# Side-chain swaps in a minibinder against ClpS

The target was ClpS, the adapter protein of the ATP-dependent Clp protease.

Target sequence: MTEVSPSLSPKFAVLTRSGSGKTARPARAGDERDEPLRLPDRSSTALLERQEARTKPPPLYQVLLLNDDFTPMEFVVVVLQKFFMMDLEKATQVMLRVHREGRGVCGVYTRDIAATKVELVSSFARMHQHPLQCVMEEA

Starting minibinder, 74 residues: DFEEFYRFLNEEEERELRAEMGNPIIRRLLRYFLRNEAEYAKPGPPSEEELRRKRKFYRWFARFLRRLAERLRQ

The predicted pose of the binder on its target:
């Protein structure tokens, strides 16, 4: 089962790739002198890397159900209520969207939660002998 | 007005569904259903097979809405 996409979270392992020291030169001016340091570096590599790490949101994943010709539509409603916390009206609406559009979004979650939802829904469907497919994709 | 939906039902089914139209959730779901059907309608007259599938689907949805209305009363 390799639905986990390996190319996932960005790593900041080399956040300071030249971490220790400014590169050759700082680009702008080294320690020696001319300091204009006030250029707050919004463009300095260190500042950019830090801001990028602080502002980069974790990736989110949407979980979807796919339409098929064999899973009863009432079962899809049950799945939506049981695993995605939908009331009956919302679950019915999403089920109709799955039927007509071929797929429907059930929710958006962090990667681990989305993967868990996919596994639980898939297992529940197979236990009830339905081919319903549940998948996740980066939102 | 849901007359385009009722045309696919027999008299008993229509009467039973109309009895549930006081429930606003049932009305909203039927309106949503019909909007979806209109969005996916192909241009031109439907074939006889398309009409048979449409009738079967509409009658199933009418039964689904009646069962839903019963559950909502509990």
């Amino acid at each position: 089962m390799t639905e986990v996409s390996p190319s996932l979270s960005p790593k900041f392992a080399v956040l300071t790739r030249s971490g220790s020291g400014k590169t050759a030169r700082p680009a702008r001016a080294g320690d020696e002198r001319d300091e204009p340091l006030r250029l707050p570096d919004r463009s300095s590599t260190a500042l950019l890397e830090r801001q990028e790490a602080r502002t980069k949101p974790p990736p989110l994943y949407q979980v979807l159900l796919l339409n098929d010709d064999f899973t009863p539509m009432e079962f899809v409603v049950v799945v939506l209520q049981k695993f995605f916390m939908m009331d009956l009206e919302k679950a019915t609406q999403v089920m109709l969207r799955v039927h007509r559009e071929g797929r429907g979004v059930c929710g958006v979650y962090t990667r681990d939660i989305a993967a868990t939802k996919v596994e639980l829904v898939s297992s529940f469907a197979r236990m009830h002998q339905h081919p319903l497919q549940c998948v996740m994709e980066e939102a | 007005d849901f007359e385009e939906f009722y045309r696919f039902l027999n008299e008993e089914e229509e009467r039973e569904l109309r009895a549930e139209m006081g429930n606003p959730i049932i009305r909203r779901l039927l309106r949503y259903f019909l909007r979806n059907e209109a969005e996916y309608a192909k241009p031109g007259p439907p074939s006889e097979e398309e009409l048979r599938r449409k009738r079967k689907f509409y009658r199933w949805f009418a039964r689904f809405l009646r069962r839903l209305a019963e559950r909502l009363r509990q």

The site lay on helices of ClpS. It combined hydrophobic side chains, including M73, V77, L88, M95 and L96, with polar and charged ones, including E74, E89, T92, Q93, R97, H99, R100 and E101. The binder met this surface with its third and fourth helices.

Each trial made one swap in the current lead, the best design up to that point, and was judged against it. All structures and changes in binding described here were computed predictions, and none was checked by experiment.

## Trial 1: F64T

Swapping F64 in helix 4 for threonine made the design less likely to bind, by the model. The phenylalanine had rested against target E74, V77 and T92, a spread that a short, polar side chain probably could not cover. The variant could not be placed reliably on ClpS, and F64 stayed.

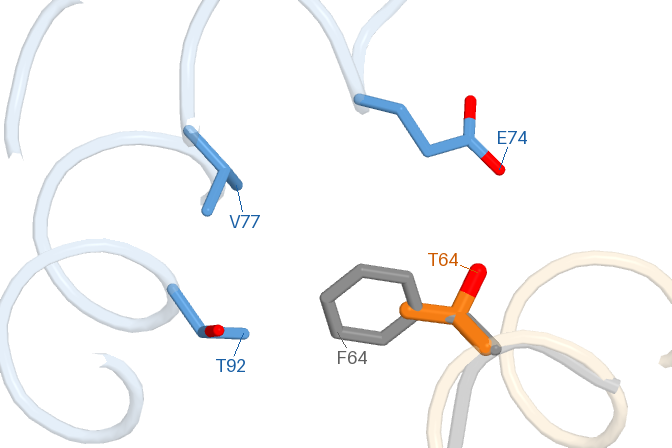
F64T laid onto the earlier design's pose, with the old side chain in gray, the new one in orange and target E74, V77 and T92 in blue. The close-ups each come from a single predicted structure, whose polar contacts are dashed; the description keeps to bonds found in a majority of the models.

## Trial 2: F61N

With F61N, also in helix 4, the modelled interface deteriorated sharply. Binder F61 had packed against target L96, while the asparagine variant had no dependable pose. A small amide was presumably a poor partner for a greasy leucine. The starting design remained the current lead.

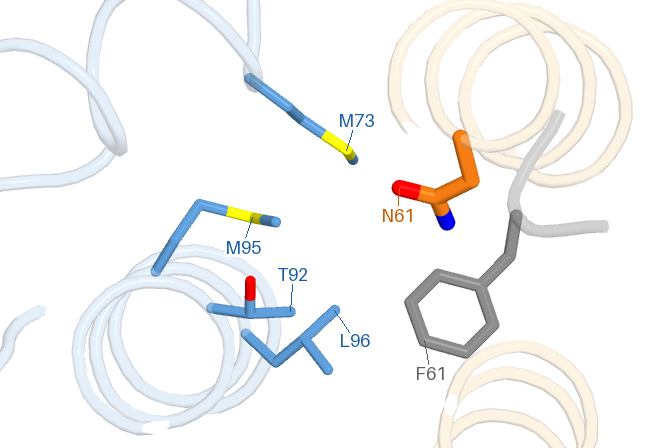
F61N beside target M73, T92, M95 and L96.

## Trial 3: N36F

N36F, in helix 3, left the design far more likely to bind, by the model. The asparagine had only grazed target L96 and R100. Phenylalanine packed against both and against R97, and binder R28 also gained packing with target E89.

Arginine has a hydrocarbon stem beneath its charged tip, so arginines beside a leucine can offer a largely nonpolar surface. The ring plausibly took advantage of that. F36 was carried forward.

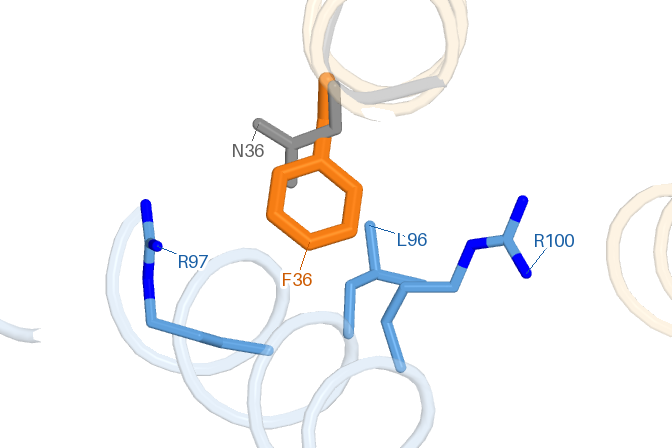
N36F with target L96, R97 and R100, the old binder laid onto the new pose.

## Trial 4: F36Y

Adding a hydroxyl to that ring, through F36Y, caused the modelled interface to deteriorate. Tyrosine kept target R97 and R100 and gained packing and a hydrogen bond with E101, but it left L96. The pose shifted, with binder F57 also losing target L96 and binder F64 picking up target T92. The new hydrogen bond apparently did not repay the lost hydrophobic contact, and F36 was kept.

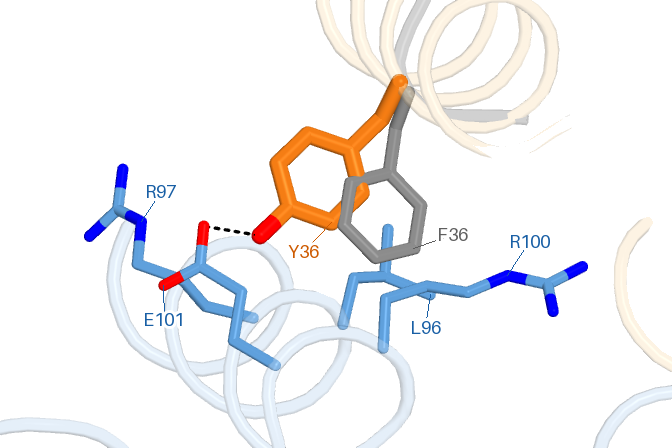
F36Y with target L96, R97, R100 and E101, the old binder laid onto the new pose.

## Trial 5: E37W

The helix 3 swap E37W produced a design far less likely to bind, by the model. Glutamate had formed a salt bridge with target R100. Tryptophan removed the charge and added considerable bulk, and without a trustworthy pose for the variant, either could have been responsible. The current lead retained E37.

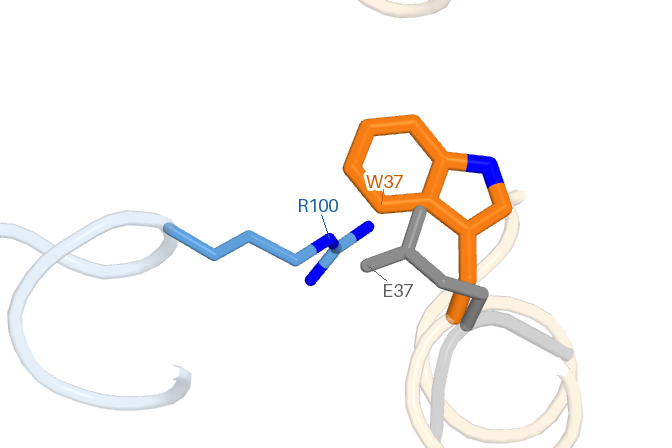
E37W next to target R100.

## Trial 6: F61Q

The modelled interface deteriorated severely with F61Q. In the current lead, binder F61 lay against target T92 and L96, whereas the glutamine variant found no convincing placement. Glutamine is longer than asparagine, yet both amides fared badly, suggesting that this position needed a large nonpolar surface. F61 stayed.

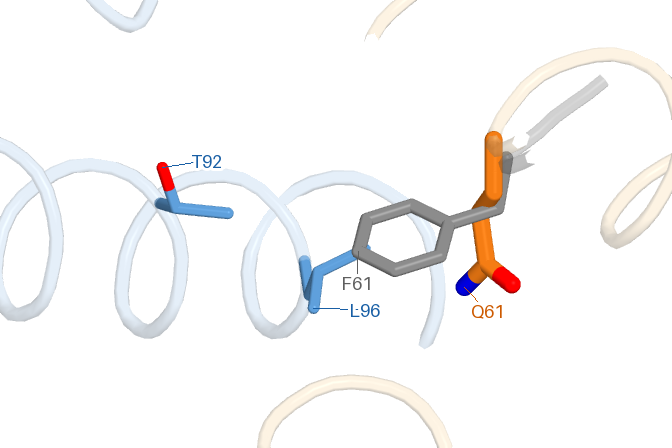
F61Q beside target T92 and L96.

## Trial 7: R28V

By the model, R28V in helix 3 made binding less likely. Arginine had both packed against target E89 and formed a salt bridge with it, while valine made no lasting contact with ClpS. It probably lacked the reach as well as the charge, and the swap was dropped.

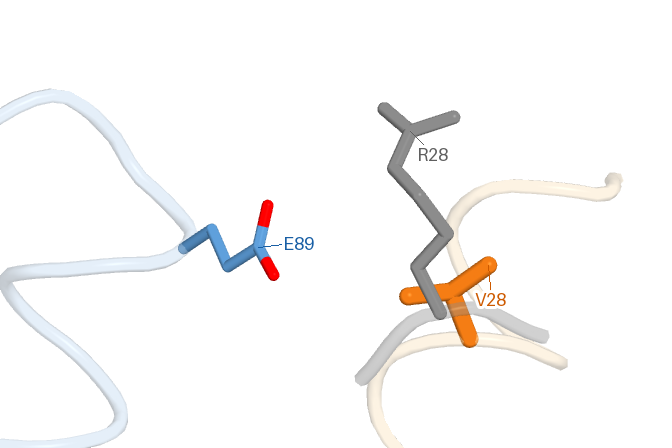
R28V near target E89.

## Trial 8: L29A

Trimming the neighbouring residue with L29A made the modelled interface deteriorate greatly. Leucine had sat against target E89 and T92, and the alanine variant's position on ClpS was uncertain. A lone methyl group likely left empty the space that leucine had filled. L29 was retained.

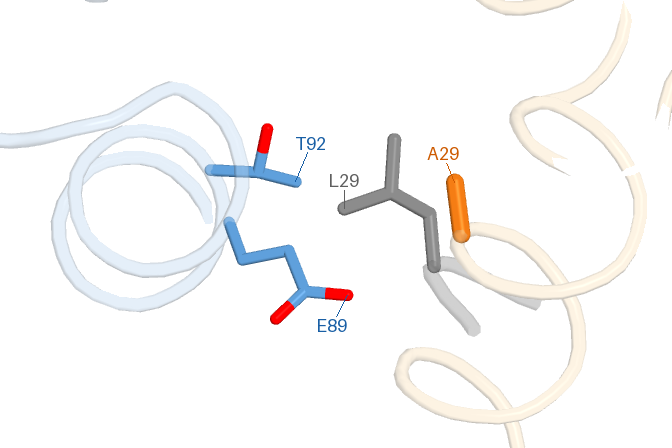
L29A with target E89 and T92.

## Trial 9: Y32L

With Y32L in helix 3, the modelled interface improved greatly. Tyrosine had packed against target Q93 and L96, whereas leucine settled against E89 and Q93 in a shifted pose. The exchange of partners alone did not explain so large a gain, though a smaller, branched side chain may have let the helix seat more comfortably. L32 joined F36 in the current lead.

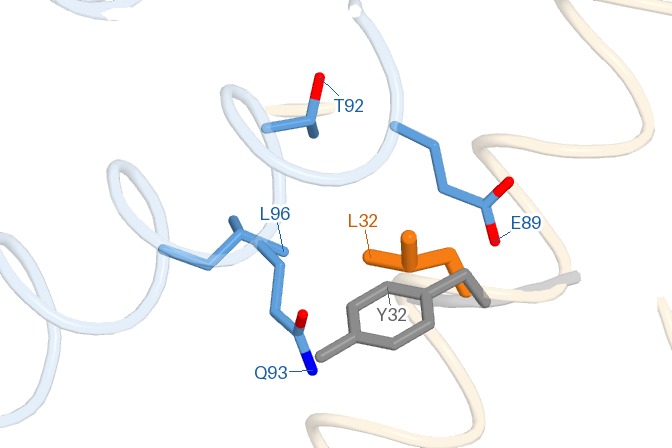
Y32L with target E89, T92, Q93 and L96, the old binder laid onto the new pose.

## Trial 10: Y40Q

Y40Q, at the end of helix 3, was less likely to bind, by the model. Tyrosine had lain against target R100 and E101 and hydrogen-bonded to E101. Glutamine merely brushed E101. Although an amide can form hydrogen bonds too, it seemed unable to replace the ring's reach and broad face, so Y40 remained.

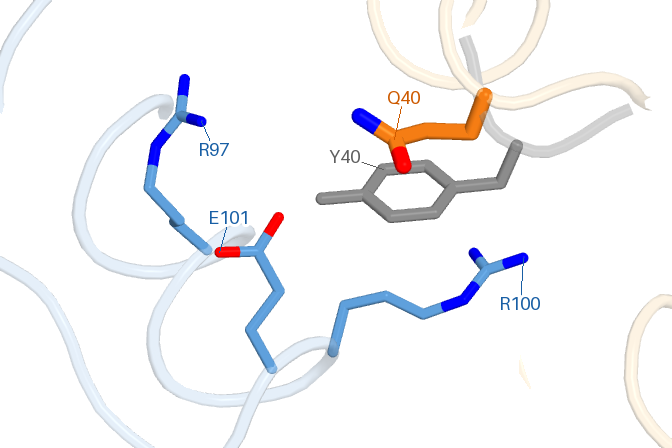
Y40Q near target R97, R100 and E101.

## Trial 11: L32F

Returning a ring to position 32 with L32F made binding far less likely, by the model. The pose moved, and phenylalanine traded leucine's contact with target E89 for L96 while keeping Q93, just the pattern tyrosine had shown. Both aromatics fared much worse than leucine, which pointed to the ring itself, more than tyrosine's hydroxyl, as the poor fit. L32 stayed.

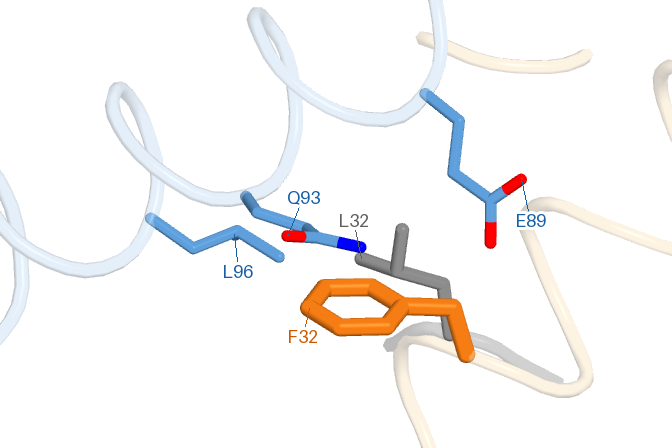
L32F with target E89, Q93 and L96, the old binder laid onto the new pose.

## Trial 12: R67S

After R67S in helix 4, the modelled interface was about as good as before. Arginine's packing and salt bridge with target E74 gave way to a hydrogen bond from serine to the same residue. That bond may have compensated, or the salt bridge may have contributed little to begin with. The current lead kept R67.

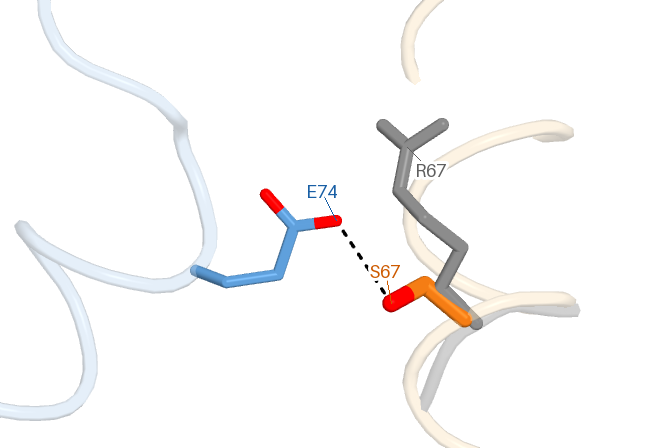
R67S beside target E74.

## Trial 13: A41E

The loop swap A41E left the design about as likely to bind, by the model. Neither alanine nor glutamate held a persistent contact with ClpS, so the added charge presumably had nothing to act on. The swap was not carried forward.

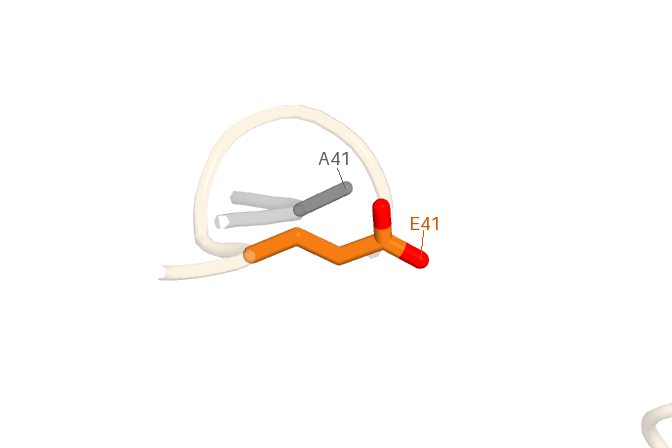
A41E, with no target residue close enough to be drawn.

## Trial 14: L72I

L72I, near the end of helix 4, made no appreciable difference to the modelled interface. Neither side chain engaged the target steadily, which fitted the neutral result of exchanging such similar residues. L72 was kept.

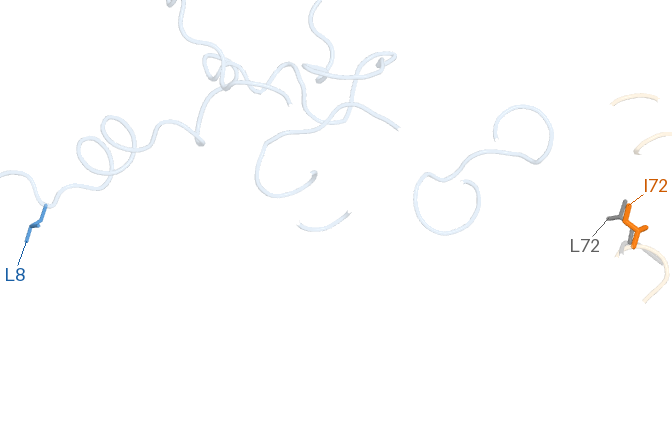
L72I shown with target L8.

## Trial 15: L29F

Enlarging position 29 with L29F caused the modelled interface to deteriorate. Phenylalanine touched target L88, E89 and T92, as leucine did in the current lead, but the pose shifted and binder F57 gained contact with target R100. These contacts did not account for the decline. Taken with L29A, the result suggested a space matched to leucine's size and shape, and L29 stayed.

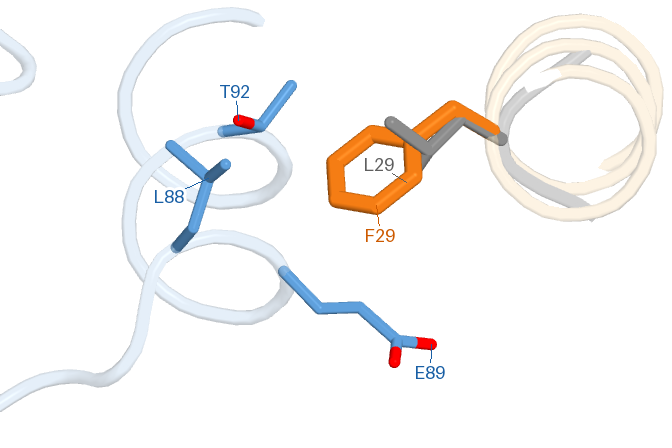
L29F with target L88, E89 and T92, the old binder laid onto the new pose.

## Trial 16: W60A

W60A, in helix 4, made the design more likely to bind, by the model. In the current lead, tryptophan had packed only against target M73, and alanine kept that contact. The contacts therefore offered no clear cause, though the large indole may have crowded its surroundings while adding little. A60 was carried forward.

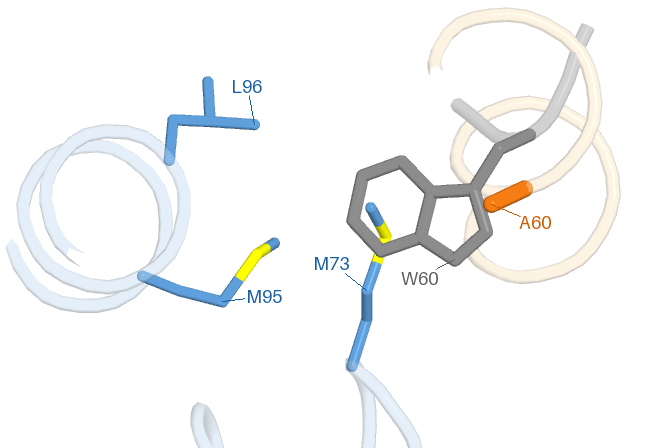
W60A near target M73, M95 and L96.

## Trial 17: F8Y

The modelled interface held roughly level with F8Y in the binder's first helix. Neither ring made sustained contact with ClpS, so the extra hydroxyl probably had no partner there. The current lead was unchanged.

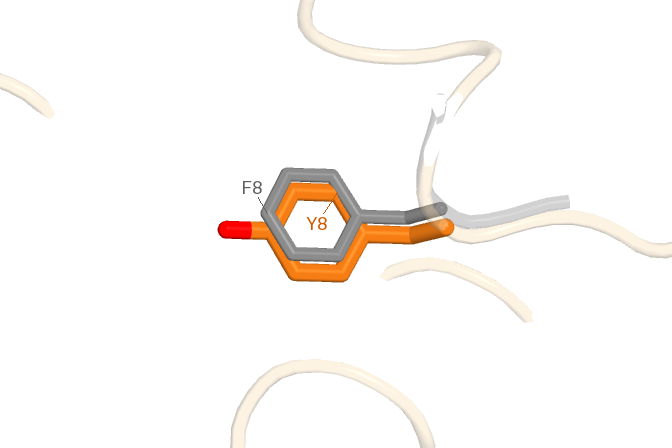
F8Y, with no target residue near enough to be drawn.

## The resulting design

The best design overall came from trial 16 and carried Y32L, N36F and W60A. By the model, it was far more likely to bind than the start, and its interface was predicted with confidence.

Final sequence: DFEEFYRFLNEEEERELRAEMGNPIIRRLLRLFLRFEAEYAKPGPPSEEELRRKRKFYRAFARFLRRLAERLRQ

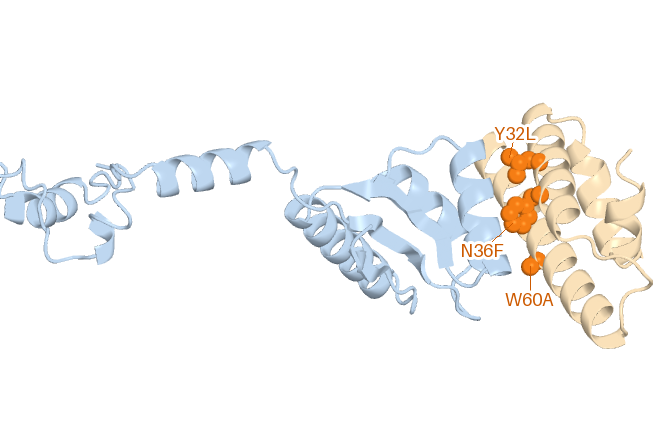
The whole final complex, with ClpS in pale blue, the binder in pale orange and the side chains changed by Y32L, N36F and W60A as orange spheres.

## What ClpS wants from a binder

The predictions favored a hydrophobic centre built around target L96 and M73. Binder F33, F36, F57 and F61 covered L96, while F57, A60, F61 and F64 met M73, and L68 rested on target L88. Phenylalanine was preferred to the smaller polar residues tried at binder positions 36, 61 and 64, and to tyrosine at 36. F33, F57 and L68 were never swapped, so their importance rested on contacts alone.

Around that centre, the predictions favored matched polar partners: binder R28 for target E89, binder E37 for target R100, and binder Y40, with its ring and hydroxyl, for target R100 and E101. Binder position 67 accepted either arginine or serine opposite target E74, and the swaps at 8, 41 and 72, which lacked steady contacts, mattered little.

Size had to suit each position. The model preferred leucine to both alanine and phenylalanine at 29, leucine to either aromatic at 32, and alanine to tryptophan at 60. On these predictions, a binder should avoid rings at 29 and 32, tryptophan at 60, small polar residues in the hydrophobic centre, and hydrophobic replacements for the charged residues at 28 and 37.